Nanobody design against YebG

The target is the damage-inducible protein YebG from Gammaproteobacteria, possibly a single domain of it.

Target sequence: MAVTALYFSDRDGQDMALKNPDKMLFTTKAEADARDKMLELSEEIMVFLQRRVDNLPDELAEQCALAIAEERDLFQKALKKPELLNEDAE

Starting nanobody (both chains are numbered sequentially): EVQLVESGGGLVQAGGSLRLSCAASGRDLSIFLMGWFRQAPGKERTFVARITGSSGSTYYADSVKGRFTISRDNAKNTVYLQMNSLKPEDTAIYYCAAANFGLGLLRYQYWGQGTQVTVSS

Folding the sequences together gives this model.
């Protein structure tokens, strides 16, 4: 008999992960860990932005934070090569 | 699941202080973006303060900055709101909330039942 394991980030939680399997359930632990770390980073980015940008609505701060955190590795590389952030843009 | 219970509200004279507590059970608060919100009679619920789960970074509404301090004690699984220099306009029901991040929608999924704070002139 075959067994399949599914993984989710504790930051999403089991109930939310089951309701949103396309985004929150993973077949590997590494993917779930990556999402967990992305969510941890996005919390900090949201607060960082709101401290520095006056009148930044919560929804926009969250969207910006998630967009940046989802591209953590790209932003890290871009510290030395800023053009990487928009390499596929015209 | 997480259950949140606020306490520490009451009646206080203007200029006074109160400390609100939000005790959590079910899950560790350190994985949530935690916040305090308030709702004055006949008004919409508004943001007061938030604290990140990982590092404890804080952010405050302009109306309370410098007077209120959000903090947490992970050993007690509790978040606090220290309210100093209280004004009559701080009168409201205060709610503790925990947010799940991640769908591009800020989502305070878990809420306490609220604690009343009344500031008399």
């Amino acid at each position: 008999m075959a067994v399949t394991a599914l993984y989710f980030s504790d930051r999403d939680g089991q109930d939310m992960a089951l309701k949103n399997p396309d985004k929150m359930l993973f077949t590997t632990k590494a993917e779930a860990d990556a999402r967990d770390k992305m969510l941890e980073l996005s919390e900090e980015i949201m607060v960082f932005l709101q401290r520095r940008v006056d009148n930044l609505p919560d929804e926009l701060a969250e969207q910006c934070a998630l967009a940046i955190a989802e591209e953590r590795d790209l932003f890290q590389k871009a510290l030395k090569k800023p053009e990487l952030l928009n390499e596929d843009a015209e | 699941e997480v259950q949140l219970v606020e306490s520490g509200g009451g009646l206080v004279q203007a200029g006074g202080s109160l400390r609100l507590s939000c005790a959590a059970s079910g899950r560790d608060l350190s994985i949530f973006l935690m916040g305090w919100f308030r709702q004055a009679p006949g008004k919409e619920r508004t943001f007061v303060a938030r604290i990140t789960g990982s590092s404890g970074s804080t952010y405050y509404a302009d109306s309370v900055k410098g007077r209120f301090t959000i903090s947490r004690d992970n050993a007690k699984n509790t978040v606090y709101l220290q309210m100093n220099s209280l004004k009559p306009e701080d009168t409201a029901i205060y709610y503790c909330a925990a947010a799940n991040f991640g769908l591009g929608l800020l989502r305070y999924q878990y809420w306490g039942q609220g604690t009343q704070v009344t500031v008399s002139s």

Every structure and binding outcome here is a computed prediction, not a measurement.

1. Which binds more tightly, the Ile31Lys/Ser57His/Phe101Tyr variant or the starting design? Result: the starting design, by a wide predicted margin. The variant has no reliable modelled pose. Originally, the binder's Ile31 touches target Arg11, Ser57 hydrogen-bonds to Glu44, and Phe101 rests against a patch including Met46 and Leu66. Lysine may repel Arg11, and tyrosine's hydroxyl may fit poorly, but no change is isolated.

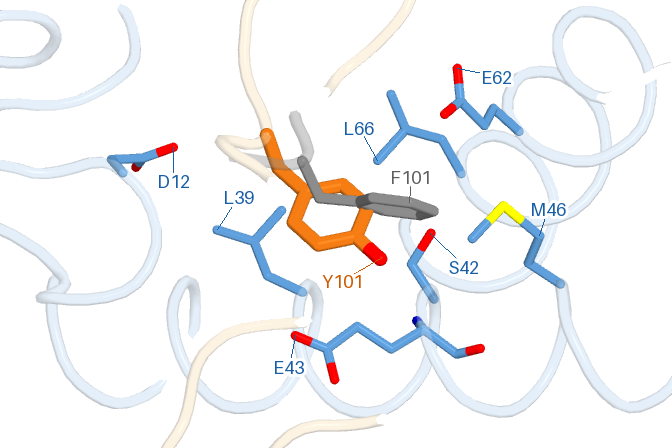
Phe101Tyr near target Ser42, Glu43, Met46, Glu62 and Leu66, with the old side chain gray, the new one orange and target residues blue. Only one of the repeated predictions is pictured each time, with dashes for its possible hydrogen bonds; the text goes by what most predictions agree on, which may be fewer bonds.

2. Is Gly102Gln deleterious to binding? Result: no, it is predicted to be neutral. This CDR3 position trades a backbone hydrogen bond to target Arg35 for contact with Met16, while other contacts shift. Gains and losses seem to balance, and the starting design remains the running best.

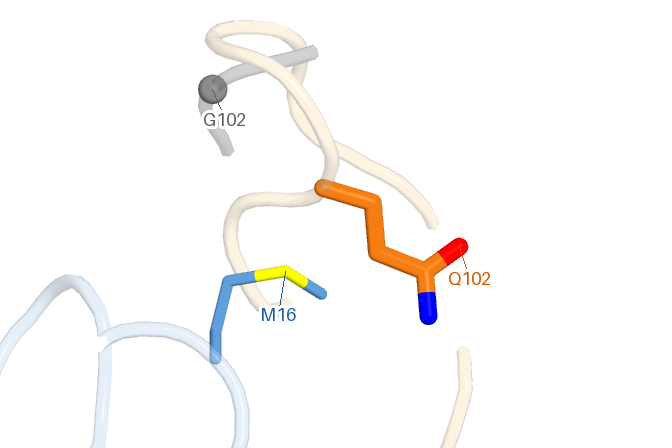
Gly102Gln beside target Met16, with the old binder laid onto the new pose.

3. How does Ile31Tyr affect this binder? Result: it probably outperforms the running best, and is carried forward. Isoleucine in CDR1 touches Arg11 in a target loop and bonds to it through the backbone. Tyrosine gives up that bond but lies against both Asp10 and Arg11 and hydrogen-bonds to Asp10. A broad ring with a polar tip plausibly suits this charged loop.

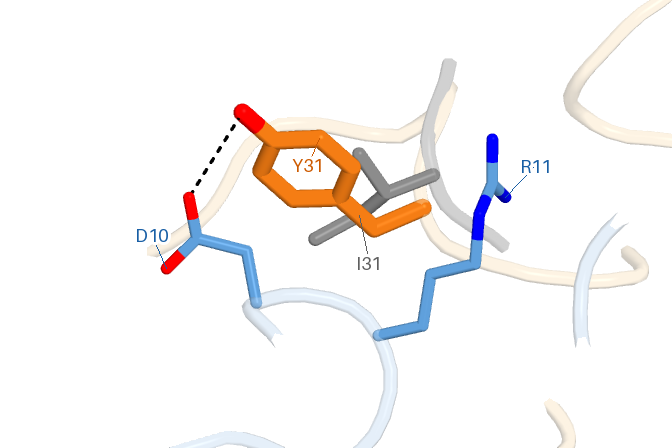
Ile31Tyr with target Asp10 and Arg11.

4. Which binds more tightly, Gly53Leu/Ser55Arg/Ser57Arg or the running best? Result: the running best, according to the prediction. Both CDR2 serines hydrogen-bond to target Glu44; the arginines form salt bridges with it, Arg55 also reaching Glu40, while Leu53 leans on Glu43. However, the binder's Arg27 and Tyr31 lose hold of Asp10. The added bulk may shift the binder enough to outweigh the charge pairing.

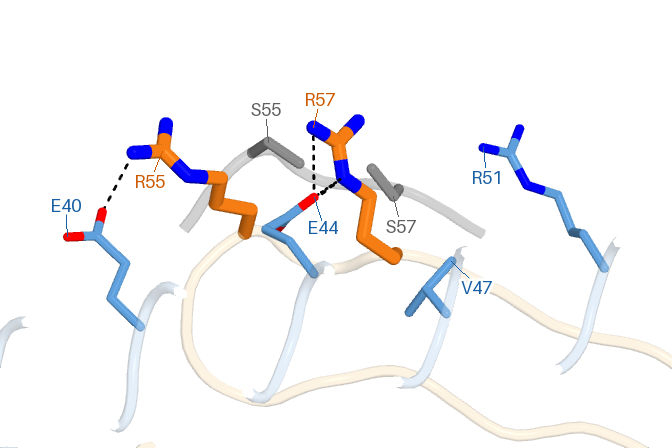
Ser55Arg and Ser57Arg near target Glu40, Glu44, Val47 and Arg51.

5. Is Leu33Ile deleterious to binding? Result: no, it is computed to be neutral, and is not kept. Either side chain at this CDR1 position touches target Glu43 and Met46, although isoleucine loses the backbone hydrogen bond to Glu43. Similar size and hydrophobicity appear sufficient here.

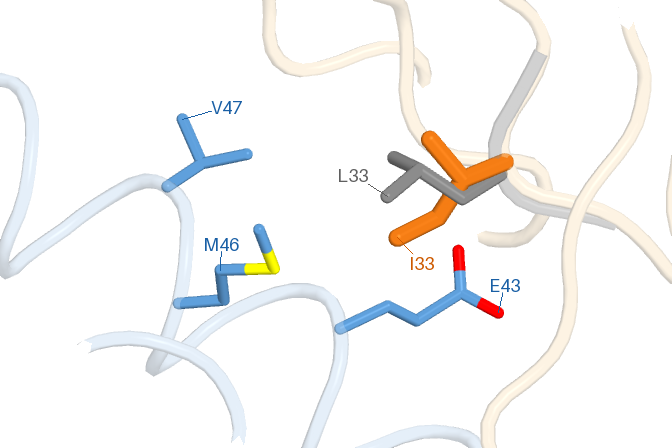
Leu33Ile near target Glu43, Met46 and Val47.

6. How does Tyr31Glu/Thr52Arg/Phe101Tyr affect this binder? Result: it probably falls far short of the running best. No dependable complex emerges. Glutamate replaces the binder's useful ring with a negative charge near target Asp10, and arginine may crowd Thr52's place against Glu43, Glu44 and Val47. Phe101Tyr again accompanies a large drop, but shares the suspicion with these changes.

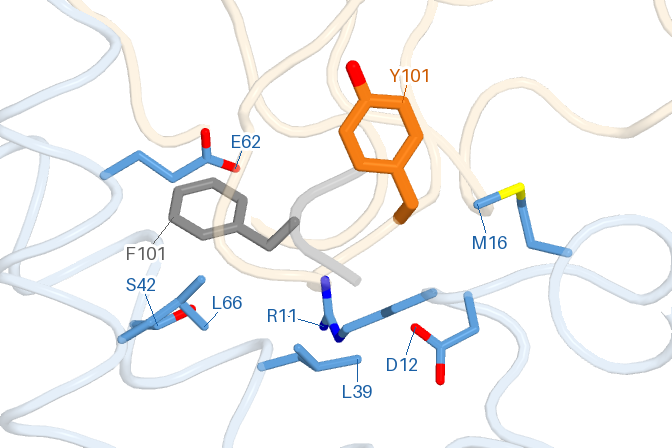
Phe101Tyr near target Leu39, Ser42, Glu62 and Leu66.

7. Which binds more tightly, Arg27Pro/Ser54Gly or the running best? Result: the running best is predicted to. In CDR1, proline cannot reproduce Arg27's hydrogen bond to the backbone of target Asp10. In CDR2, glycine only grazes the target, where Ser54 touches Glu40 and bonds to Glu44. The binder's Tyr31 also loses its Asp10 bond, so either loop could account for the decline.

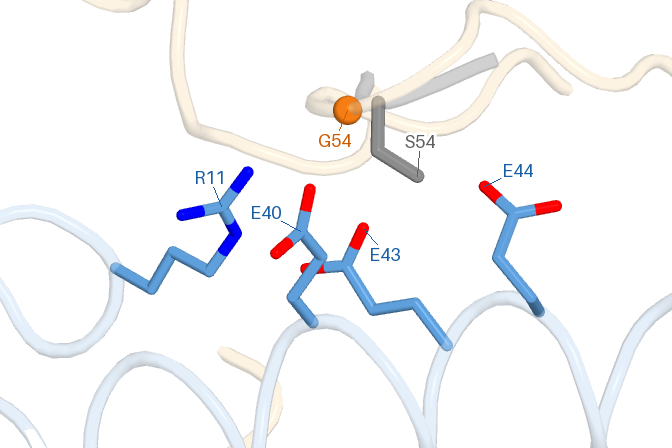
Ser54Gly near target Arg11, Glu40, Glu43 and Glu44.

8. Is Gly53Arg/Tyr59Trp deleterious to binding? Result: yes, in the prediction. In CDR2, Trp59 covers target Gln50 and Arg51 as tyrosine does, while Arg53 adds a salt bridge with Glu43 and reaches Arg11. Yet the binder's Arg27 and Tyr31 both lose their hydrogen bonds to Asp10. As in trial 4, a new salt bridge seems a poor exchange for that grip.

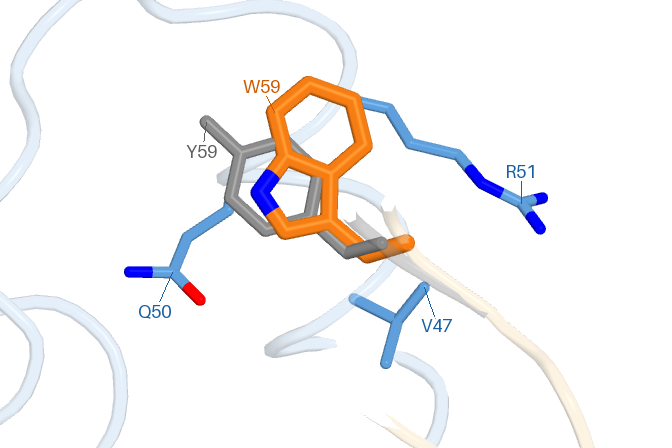
Tyr59Trp near target Val47, Gln50 and Arg51.

9. How does Arg50Leu/Ser57Ile affect this binder? Result: it probably does much worse than the running best. Its placement on the target is uncertain. These hydrophobic CDR2 replacements can form neither Arg50's salt bridge with target Asp58 nor Ser57's hydrogen bond to Glu44. Leaving those acids without partners may be costly, though the effects cannot be separated.

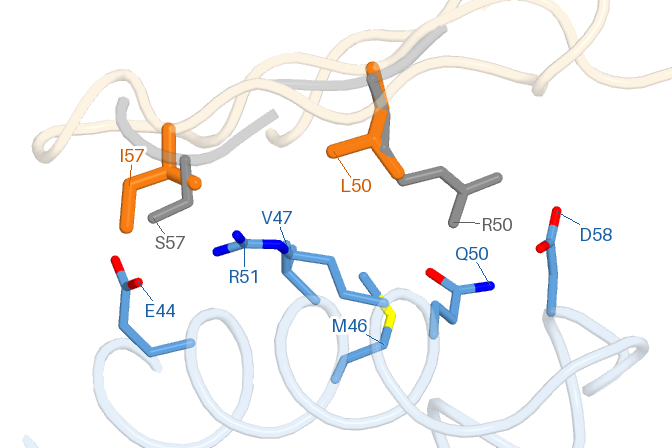
Arg50Leu and Ser57Ile near target Glu44, Val47, Gln50 and Asp58.

10. Which binds more tightly, Arg27Asn or the running best? Result: the running best, as modelled. Asparagine makes no lasting contact where arginine bonds to the backbone of target Asp10, and the binder's Tyr31 loses its Asp10 bond too. This lone change suggests that arginine's reach, and perhaps its charge, helps secure CDR1, consistent with trial 7.

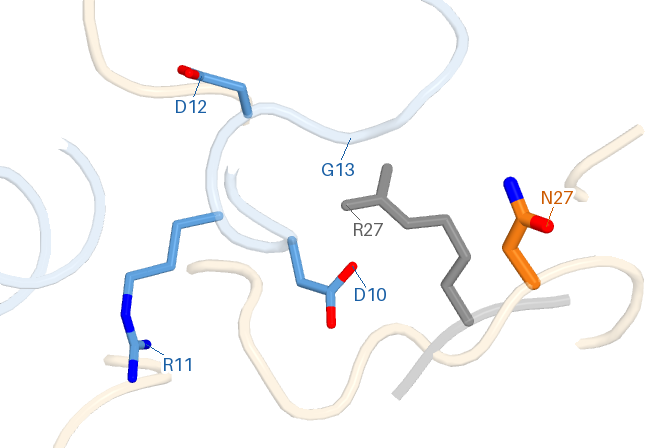
Arg27Asn near target Asp10, Arg11, Asp12 and Gly13.

11. Is Thr52His/Gly102Met deleterious to binding? Result: yes, it is predicted to be severely so. No trustworthy pose is found. The binder's Thr52 normally nestles against the target helix and bonds to Glu44, while Gly102 bonds to Arg35. Since position 102 tolerates the similarly long glutamine, crowding by His52 is the likelier explanation, though unproven.

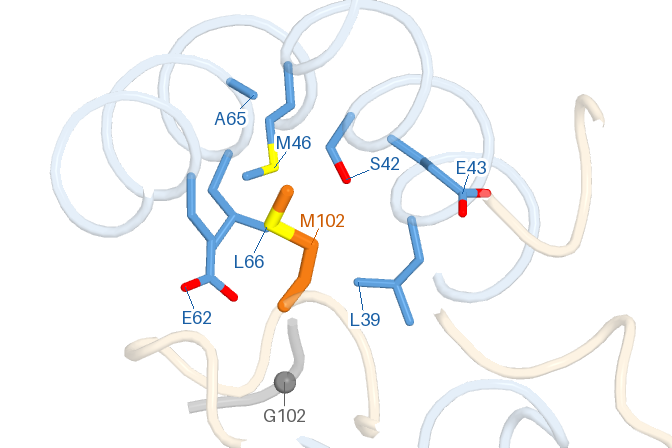
Gly102Met near target Leu39, Ser42, Met46, Glu62 and Leu66.

12. How does Gly53Asn/Ser54Thr/Tyr59Leu affect this binder? Result: it probably underperforms the running best by a long way. Asn53 adds hydrogen bonds to target Arg11 and Glu43, but Thr54 lacks serine's bond to Glu44. Leu59 keeps Gln50 while losing Arg51, as does the binder's Thr58 lose its backbone bond to Arg51. CDR2 may sit less well along the helix.

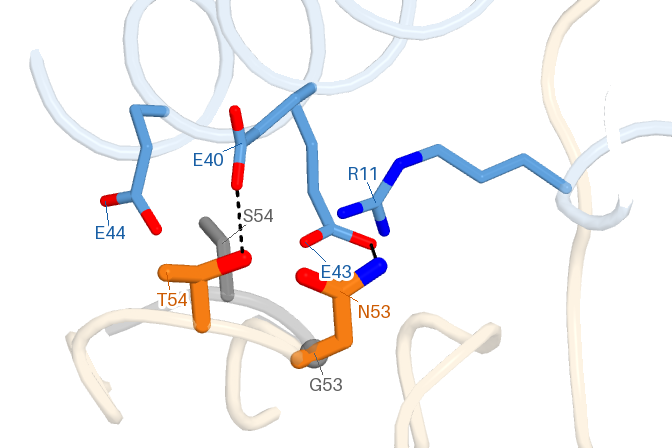
Gly53Asn and Ser54Thr near target Arg11, Glu40, Glu43 and Glu44.

13. Which binds more tightly, Ser30Asp/Leu106Ile or the running best? Result: the prediction favors the running best. In CDR1, Asp30 retains serine's backbone bond to target Arg11. In CDR3, Ile106 preserves leucine's contacts with Met46 and Glu62 and adds Asp58. These contacts do not explain the decline.

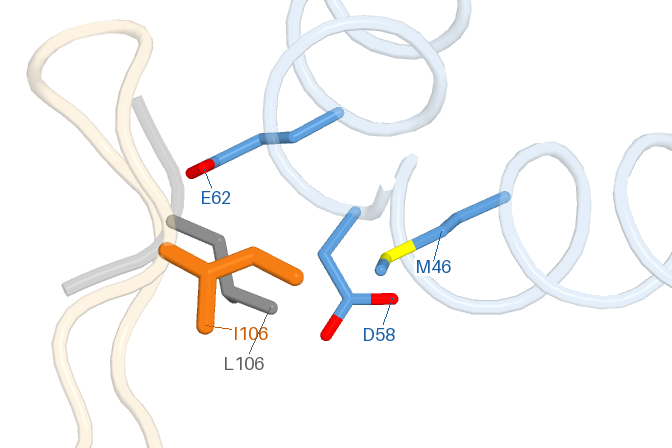
Leu106Ile with target Met46, Asp58 and Glu62.

14. Is Tyr59Leu/Gly102Ser/Leu103Val deleterious to binding? Result: no, it is predicted to be neutral, and the running best stands. The binder's Ser102 keeps the backbone bond to target Arg35 and adds a hydrogen bond to Asp12, while Val103 retains Met16 but loses Met24. Leu59 now touches both Gln50 and Arg51, so it is unlikely to explain trial 12 alone.

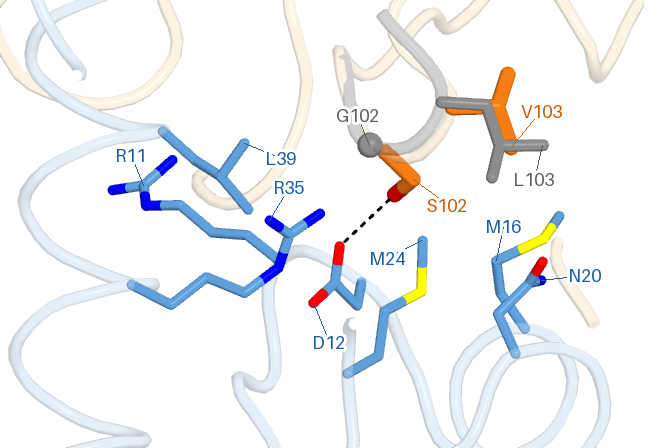
Gly102Ser and Leu103Val near target Asp12, Met16, Met24 and Arg35.

15. How does Leu33Phe/Ser57Leu affect this binder? Result: it probably trails the running best badly. The model cannot place it with confidence. Phenylalanine may be too large for the binder's Leu33 site against target Glu43 and Met46, where isoleucine fits. Leucine also cannot supply Ser57's hydrogen bond to Glu44. Either change could be responsible.

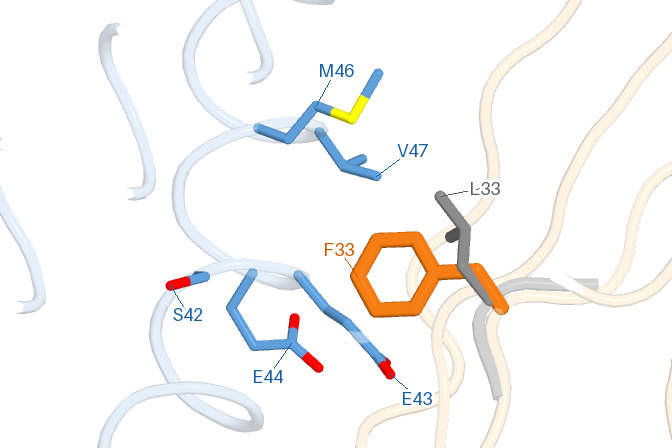
Leu33Phe near target Glu43, Met46 and Val47, with the variant laid onto the earlier design's pose.

16. Which binds more tightly, Leu103Gln or the running best? Result: neither; they look equivalent in the prediction, so leucine stays. At this CDR3 position, leucine touches target Met16 and Met24, and glutamine only Met16. Tolerance of a polar replacement suggests that this hydrophobic contact contributes little.

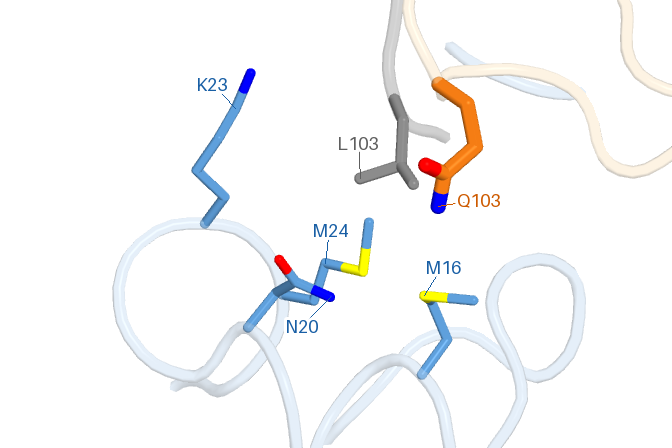
Leu103Gln near target Met16, Asn20, Lys23 and Met24.

17. Is Gly53Leu/Leu103Phe deleterious to binding? Result: yes, it is computed to be strongly so. No convincing binding arrangement appears. Both changes add bulk to the binder, one beside target Glu43 and the other beside Met16 and Met24. Every replacement of Gly53 so far accompanies a decline, but never alone, and Phe103 may also be too large.

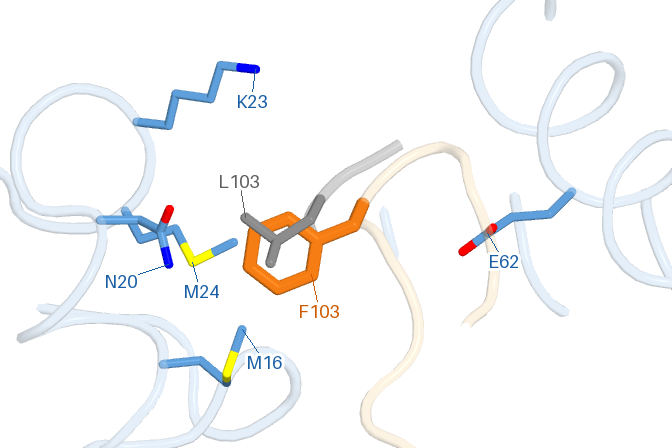
Leu103Phe near target Met16, Asn20, Lys23 and Met24.

18. How does Asp28Asn/Thr58Ala/Leu106Ala affect this binder? Result: it probably outperforms the running best, and all three changes are kept. Binder position 28 makes no lasting contact either way, and Ala58 preserves the backbone bond to target Arg51. Ala106 keeps Glu62 but loses Met46. The binder's Ser54 switches its hydrogen bond from Glu44 to Glu40, and Ser57 releases Glu44. These contacts offer no clear reason for the gain.

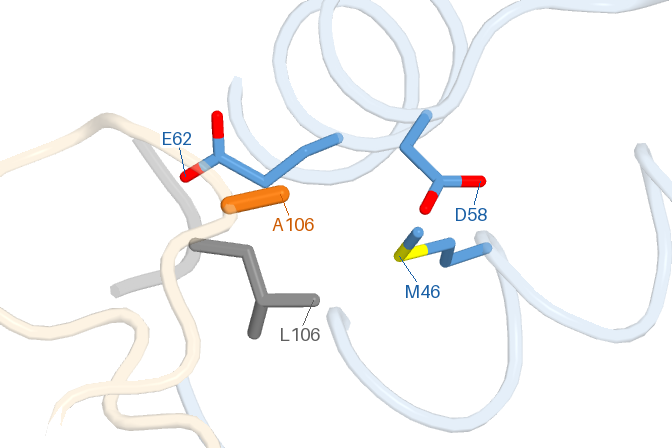
Leu106Ala near target Met46, Asp58 and Glu62.

19. Which binds more tightly, Leu103Ala/Arg107Gly or the running best? Result: the variant is predicted to, and takes its place. Ala103 merely brushes target Met24 and Arg35, giving up leucine's contact with Met16. Arg107 has no stable partner, whereas Gly107 forms a backbone hydrogen bond to Glu62 as the binder's Leu105 and Ala106 lose theirs. Smaller residues may let CDR3 settle differently, though neither change earns the credit alone.

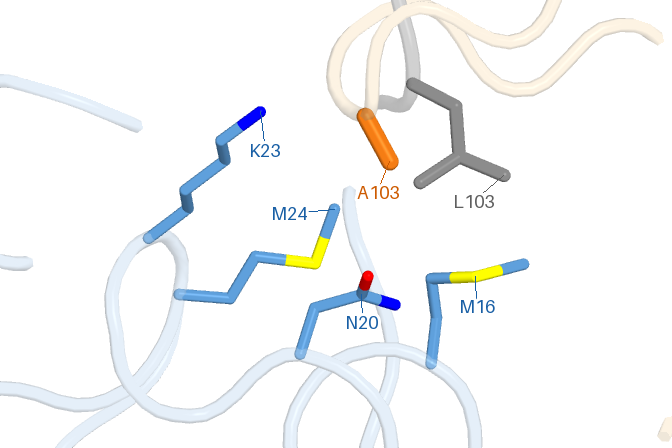
Leu103Ala near target Met16, Asn20, Lys23 and Met24.

The overall best design carries Asp28Asn/Ile31Tyr/Thr58Ala/Leu103Ala/Leu106Ala/Arg107Gly. It is predicted to bind far better than the start, with moderate confidence in the modelled interface.

Final sequence: EVQLVESGGGLVQAGGSLRLSCAASGRNLSYFLMGWFRQAPGKERTFVARITGSSGSAYYADSVKGRFTISRDNAKNTVYLQMNSLKPEDTAIYYCAAANFGAGLAGYQYWGQGTQVTVSS

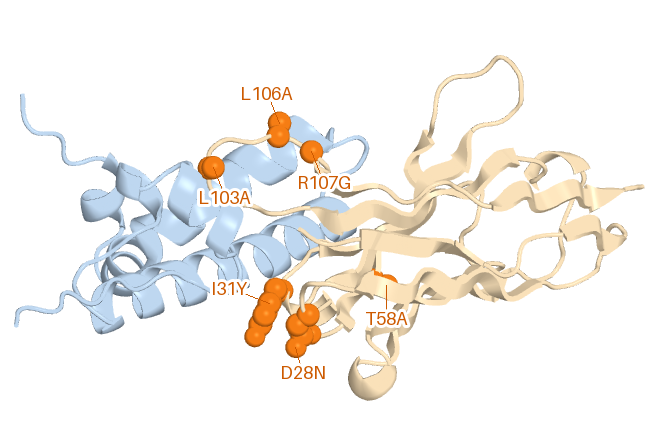
The whole final complex, with the target pale blue, the binder pale orange and side chains that differ from the start as orange spheres.

Against YebG, the predictions favor a CDR1 that grips the target's Asp10 and Arg11 loop, using a long hydrogen-bond donor at binder position 27 and tyrosine's polar ring at 31. These have the clearest support, because single changes test both. Leucine or isoleucine suits position 33.

In CDR2, they favor small residues along the target's acidic helix: Thr52, Ser54 and Ser55 bonding to Glu44, and Gly53 beside Glu43. The binder's Arg50 pairs with target Asp58, while tyrosine or perhaps leucine at 59 covers Gln50 and Arg51. In CDR3, the best design keeps Phe101 against target Met46 and Leu66, with small residues at 103, 106 and 107 and a backbone bond to Glu62.

The predictions argue against enlarging binder positions 52, 53 and 57, bulky rings at 33 and 103, and tyrosine at 101, although these warnings all come from combined changes. They also disfavor extra salt bridges gained at the cost of the hold on target Asp10.